User: Which surface of this AraC family transcriptional regulator does the nanobody cover?

Target: MIKELEQFSIFGVSALTNAKFESDVKTSQIIPLWKNFHQILSTPSEIYSVYYDYKNTLDLENLEYKVCVGVKEKEKGEKVLIKEGKYMLFEDFGKPEIITPKLWQEIYKFFKNSNLQRKFETDFDFYTANKVQIYIGIKE

Starting nanobody: QLQLVESGGGLVQAGGSMRLSCAASGTIIWRPVGWHRQAPGKQRELVAKIFGDDTDYDDSVKGRFTISRDNTKNTVYLQMNSLKVEDTAVYYCAARGSGPGTTTHWGQGTQVTVSS

Co-folded model of the target and the binder:
């Protein structure tokens, strides 16, 4: 489902990473980022994970990017913008550790077989109680 | 985040059987998982893969190898029958990652040696 979003901000903690770092628990930057987030913000009901500042976008196995885990309300941490534009929404109900990998496999399959192109400006996961939503920015 | 550990390798005579196990530190039910092998002096090659109930095999092992999984144990298996000396290799388990890039999580490997 295509969604049009206005620009908005999230506030949180960020890390620079790449596909290779995230393939190994010992080098992952996302794992300690979530630990840091939970130490700073104790129990938010709605959490964003924003992917931005992409490099190497023509080679997804070598993709470099920043990730910010945060909340929409101004709290502590770095401000990161989710850019306005068109997004493809992928969503499902369930536990994030089960659903998030499922949705990413659907995303890879969708864009492999589609004329729609990823924009690679901002993409984000949105976590609520029993729902995971992943918004993928698309070109016009 | 996902850690993969292979086990079950060792020495076996040609014509014999062996089962490899790949234990995951987290849920693998929705991830493509594959077994790869690398013989001395050769490139790593995909041997078998599983995603949900779908399986696929390299032609060199069809009818001899069976990939399966146990979601309650977060474990993927490779049953290897009618082993040949050419099957000698280090066998690696791999699972597709999640996130904005396409990543692969690899195990450490387990040695399979087939003697004549």
């Amino acid at each position: 489902m295509i969604k049009e979003l206005e620009q908005f901000s999230i506030f949180g903690v960020s890390a620079l990473t790449n596909a290779k770092f995230e393939s190994d628990v010992k080098t992952s930057q996302i794992i300690p980022l979530w630990k840091n987030f939970h130490q700073i913000l104790s129990t938010p009901s709605e959490i964003y994970s924003v992917y931005y500042d992409y490099k190497n976008t023509l080679d997804l196995e070598n993709l470099e990017y920043k990730v910010c885990v945060g909340v929409k309300e101004k709290e502590k941490g770095e401000k990161v913008l989710i850019k306005e534009g068109k997004y493809m929404l992928f969503e499902d109900f369930g536990k994030p550790e089960i659903i998030t990998p499922k949705l990413w496999q659907e995303i890879y399959k969708f864009f492999k077989n589609s004329n729609l192109q990823r924009k690679f400006e901002t993409d984000f996961d949105f976590y609520t109680a029993n729902k995971v939503q992943i918004y993928i920015g698309i070109k016009e | 985040q996902l850690q993969l550990v292979e086990s079950g390798g060792g020495l076996v005579q040609a014509g014999g059987s062996m089962r490899l196990s790949c234990a995951a530190s987290g849920t693998i039910i929705w991830r493509p998982v594959g077994w790869h092998r690398q013989a001395p002096g050769k490139q790593r090659e995909l041997v078998a893969k599983i995603f949900g109930d779908d399986t696929d095999y390299d032609d060199s092992v069809k009818g001899r190898f069976t990939i399966s999984r146990d979601n309650t144990k977060n474990t993927v298996y490779l049953q290897m029958n009618s082993l040949k000396v050419e099957d000698t290799a280090v066998y690696y388990c791999a699972a597709r990652g999640s996130g904005p890039g396409t990543t692969t999580h690899w195990g450490q490997g387990t040695q399979v040696t087939v003697s004549s």

Model: It covers helical stretches around target residues A19 to S23 and E97 to K109, strand residues Y51 and Y65, and loop residues including Y54, L60 and R118. Numbering is sequential along each chain and follows no antibody scheme. All structures and binding changes here are computed predictions, not measurements.

User: What does T102L in the nanobody's CDR3 do?

Model: Predicted affinity increases, so the edit is kept. Threonine offers a backbone hydrogen bond with target L60. Leucine retains it and also rests against target L60, E61 and Y108, suggesting that a larger nonpolar side chain covers this patch better. Nearby, binder R96 loses its hydrogen bond to target Q105, while T103 gains one to target A19.

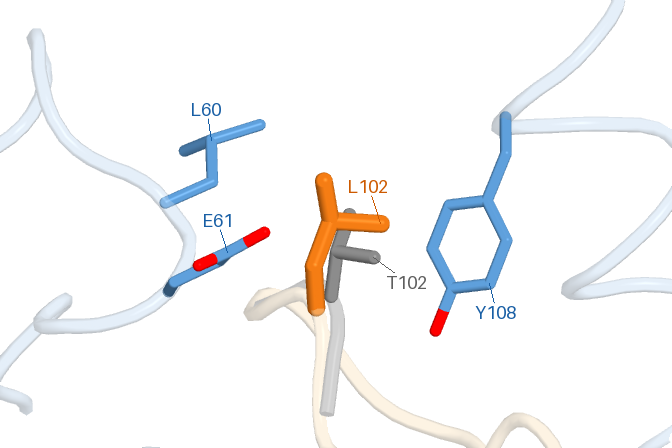
T102L is shown with the old side chain gray, the new one orange, and target L60, E61 and Y108 blue. Each close-up shows one of several predicted models, with close polar atoms joined by dashes; only those that persist from model to model count as bonds in the text.

User: What about P100Q in the same loop?

Model: It ranks far worse than the best design so far. Proline nestles among target Y51, Y54, L63, Y65 and W104, with its backbone hydrogen-bonded to R118. The variant has no reliable placement, though a polar amide plausibly suits this aromatic pocket poorly.

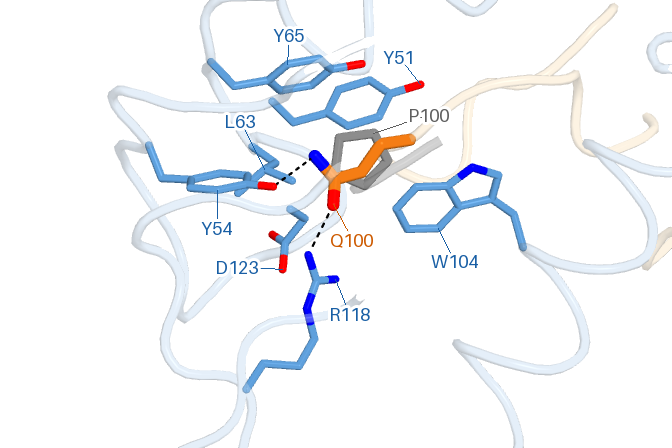
P100Q is shown among target Y51, Y54, L63, Y65, W104 and R118.

User: And a nonpolar residue there, P100V?

Model: This brings a large predicted loss, so proline stays. Valine touches the same target residues, but binder G97 and T103 lose hydrogen bonds to target Y108 and A19, respectively. Proline's ring may hold the loop in a shape that valine cannot.

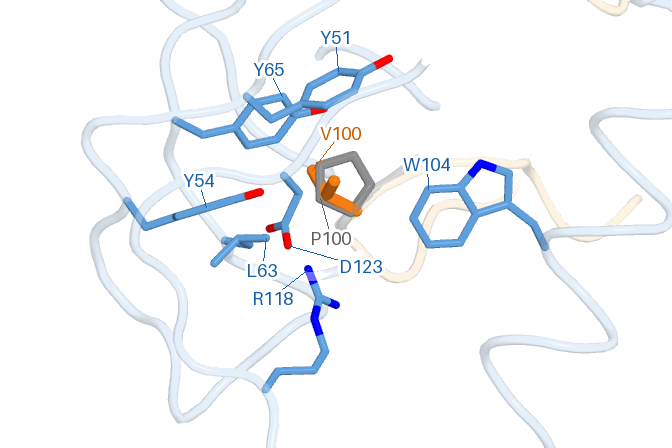
P100V is shown with target Y51, Y54, L63, Y65, W104 and R118.

User: How does G97E in CDR3 fare?

Model: It is far inferior by the score and is dropped. Glycine's backbone hydrogen-bonds to target Q105 and Y108. No trustworthy complex emerges with glutamate, perhaps because the loop needs glycine's flexibility here.

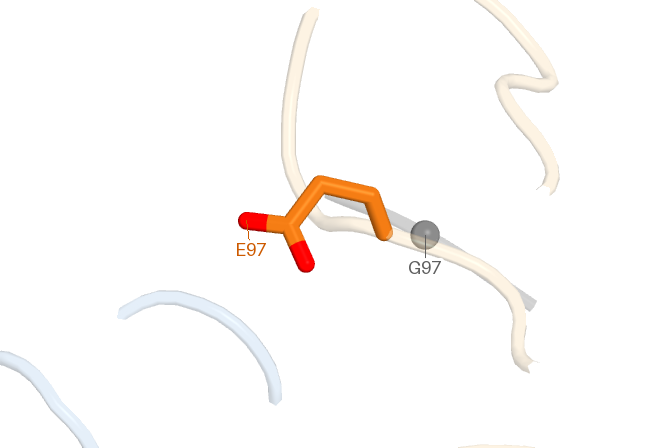
G97E is shown with no target residue near enough to draw.

User: What if the next step is T104R, further along CDR3?

Model: Predicted affinity is about level, and threonine stays. It only grazes target S23. With arginine, the backbone hydrogen-bonds to S23, while binder framework residue Q3 loses contact with target V25. The new charge finds no evident partner.

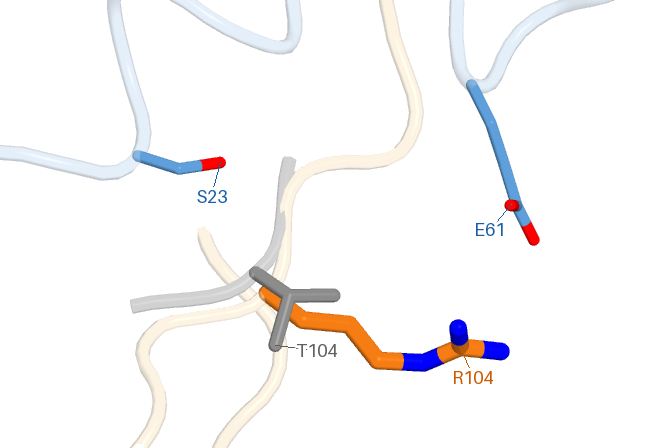
T104R is shown beside target S23 and E61.

User: What comes of pairing two CDR3 edits, G99E+T103Q?

Model: The pair is predicted to impair binding severely, and neither is kept. Binder G99 makes a backbone hydrogen bond to target Y108, while T103 bonds to the backbone of target A19 and touches E22 and S23. The variant's arrangement is uncertain. Crowding at position 99 is plausible, but this step cannot separate the edits.

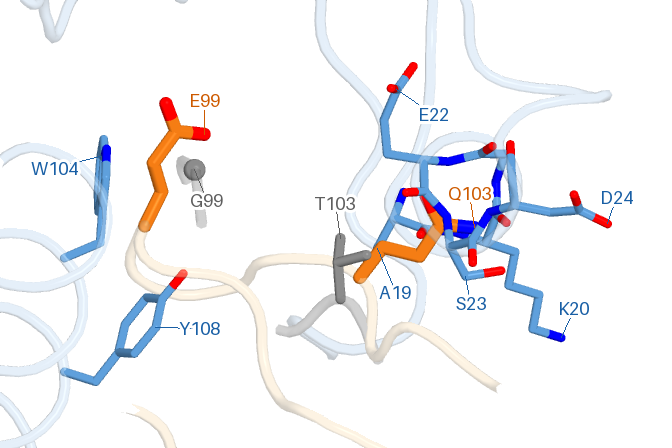
G99E+T103Q is laid onto the earlier design's pose, with target A19 through D24, W104 and Y108.

User: And R96L+P100Y, also in CDR3?

Model: This ranks far worse and is set aside. Binder R96 lies against target Q105 and Y108, and P100 occupies the aromatic pocket. The variant cannot be placed with confidence. Tyrosine may be too bulky for the pocket, although either edit could contribute.

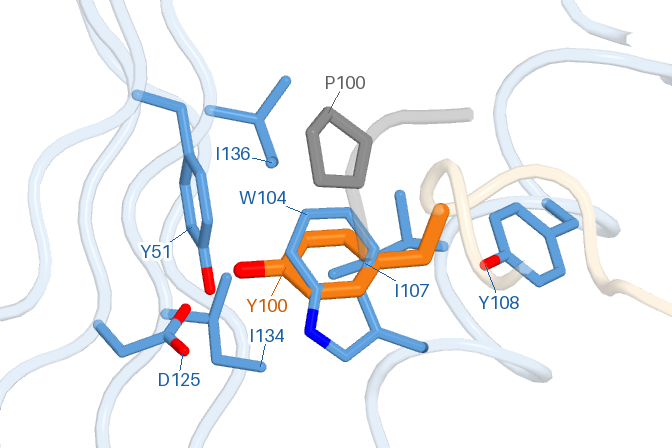
P100Y is laid onto the earlier design's pose, near target Y51, W104, I107 and Y108.

User: What about W30Y+L102I, spanning CDR1 and CDR3?

Model: Together they give a predicted gain and become the best design so far. Binder W30 touches target K102, whereas tyrosine reaches both K102 and I98. Isoleucine preserves leucine's backbone bond and its packing against target L60, E61 and Y108. Some contacts elsewhere disappear, including binder G97's bond to target Y108. The new shapes may fit more closely, but neither edit can take the credit alone.

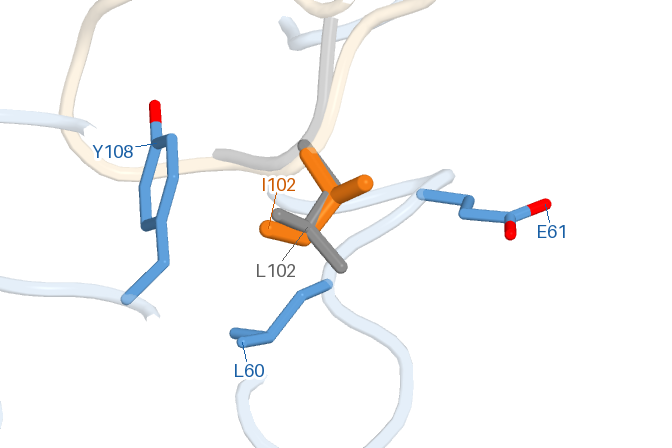
L102I is shown against target L60, E61 and Y108.

User: How does P100I+T103M do on that background?

Model: Predicted affinity decreases sharply, so both edits are discarded. Beforehand, binder P100 sits among the target's aromatic rings and T103 touches target A19 and S23. Afterwards, there is no dependable pose. The result fits a need for proline's shape, though methionine's share is unknown.

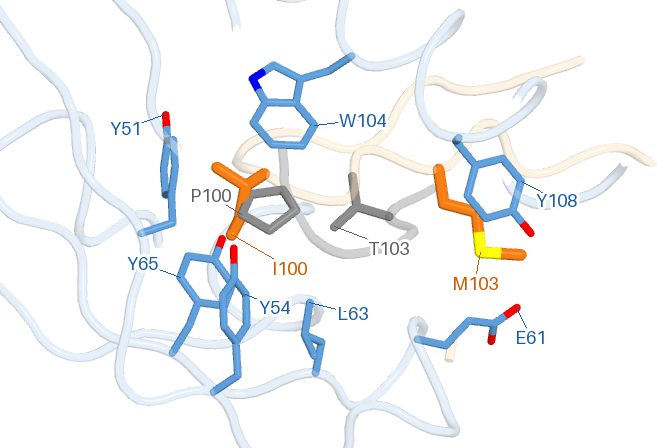
P100I+T103M is shown with target Y51, Y54, E61, Y65, W104 and Y108.

User: What happens with T27L in CDR1?

Model: It is inferior by the score, and threonine remains. Threonine skims target E97, I98 and P101, while leucine settles against I98. That nonpolar pairing looks reasonable, so the contacts do not explain the loss.

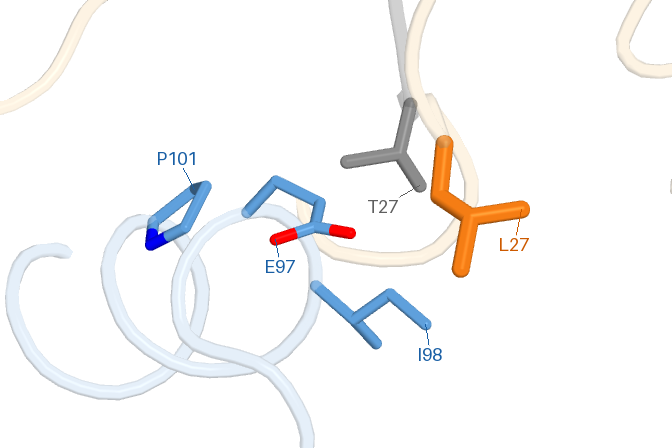
T27L is shown near target E97, I98 and P101.

User: Back in CDR3, what does S98N do?

Model: It is predicted to impair binding and is not kept. Serine lies against target W104, and asparagine touches both W104 and P101. One possible reason is that the larger amide becomes partly buried without gaining a hydrogen bond to the target.

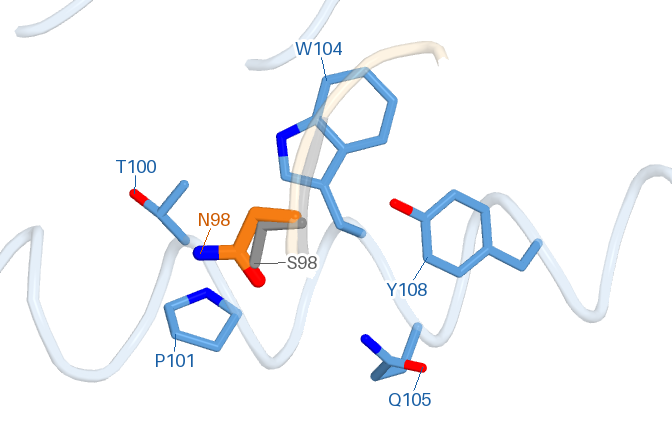
S98N is shown with target P101, W104, Q105 and Y108.

User: And G99V, next door?

Model: A large predicted loss follows, so glycine stays. Its backbone bonds to target Y108, whereas the valine variant finds no convincing placement. This single edit suggests that the site has little room for a side chain or needs glycine's backbone angles, which also fits the pair containing G99E.

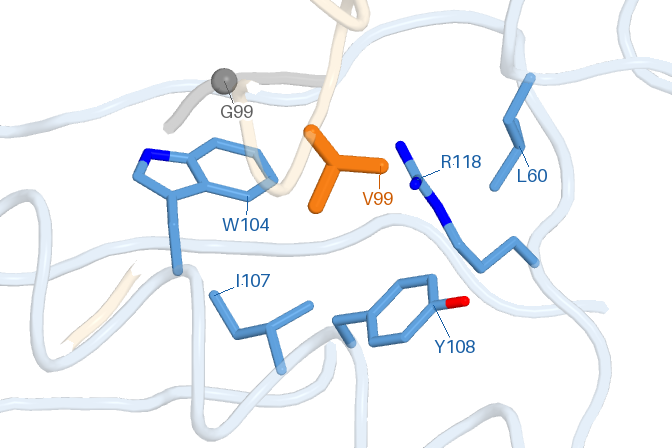
G99V is shown among target L60, W104, I107, Y108 and R118.

User: How does T104H compare?

Model: It ranks about the same and is not carried forward. As with arginine, a faint contact with target S23 becomes a backbone hydrogen bond. Here, neighbouring binder H105 loses its own bond and packing with S23, possibly offsetting the addition.

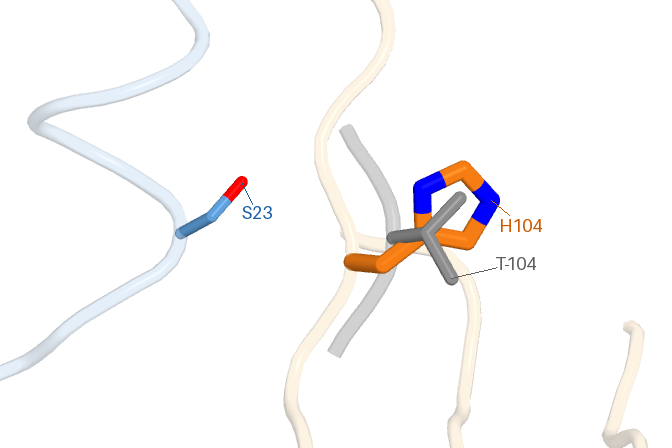
T104H is shown beside target S23.

User: What about F51D in CDR2?

Model: This edit is predicted to improve binding and joins the best design so far. Phenylalanine only brushes target Q105, and aspartate lightly touches target K109. Replacing an underused hydrophobic ring with a negative charge near lysine may help, although no salt bridge is evident. In CDR1, T27 gains contact with target P101 as Y30 loses target I98.

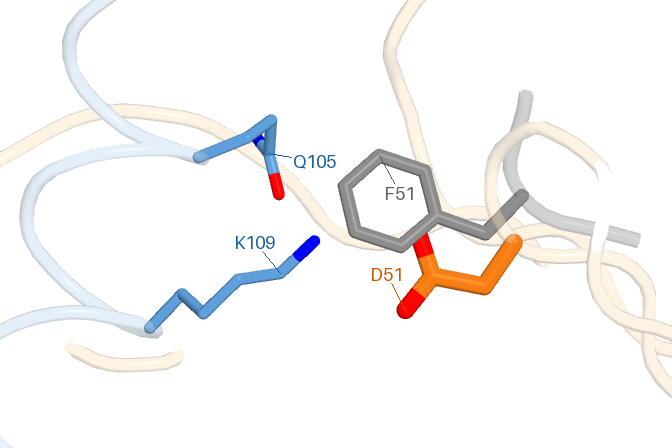
F51D is shown near target Q105 and K109.

User: And R96Q in CDR3?

Model: Predicted affinity is essentially unchanged, so arginine stays. In the best design so far, it again hydrogen-bonds to target Q105 and leans on Y108. Glutamine does both, suggesting that the positive charge is dispensable.

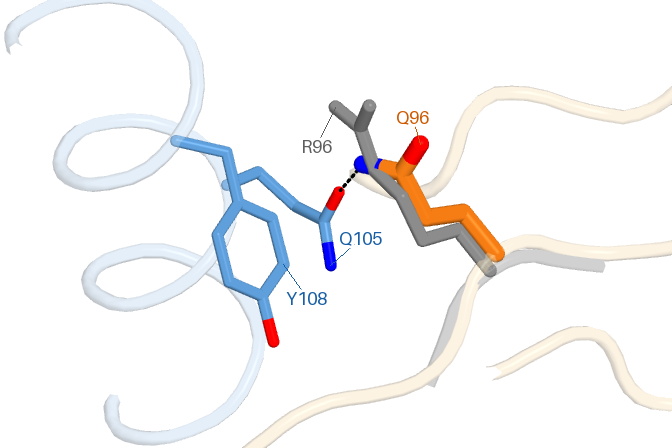
R96Q is shown with target Q105 and Y108.

User: Which design ranks highest overall?

Model: Relative to the start, it carries W30Y+F51D+T102I. It ranks far better than the starting nanobody, and its interface is predicted with confidence.

Final nanobody: QLQLVESGGGLVQAGGSMRLSCAASGTIIYRPVGWHRQAPGKQRELVAKIDGDDTDYDDSVKGRFTISRDNTKNTVYLQMNSLKVEDTAVYYCAARGSGPGITTHWGQGTQVTVSS

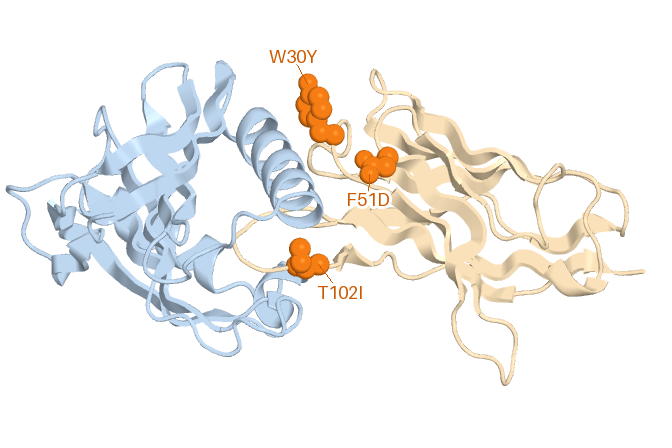
The whole complex shows the target in pale blue and the binder in pale orange, with the W30Y+F51D+T102I side chains as orange spheres.

User: What does this target want from a binder?

Model: The predictions favor an interface carried by CDR3. Binder P100 fits among target Y51, Y54, Y65 and W104, flanked by glycines at 97, 99 and 101 whose backbones bond to target Q105 or Y108. Small serine is preferred to asparagine at 98. Position 102 favors a branched hydrophobic side chain, leucine or isoleucine, against target L60, E61 and Y108.

Around that core, the predictions favor aspartate over phenylalanine at binder position 51 and threonine over leucine at 27. Tyrosine at 30 is supported only together with I102. Position 96 accepts arginine or glutamine, and 104 tolerates threonine, arginine or histidine. Avoid replacing binder P100 or adding side chains at G97 and G99, and do not assume that extra contact means higher predicted affinity.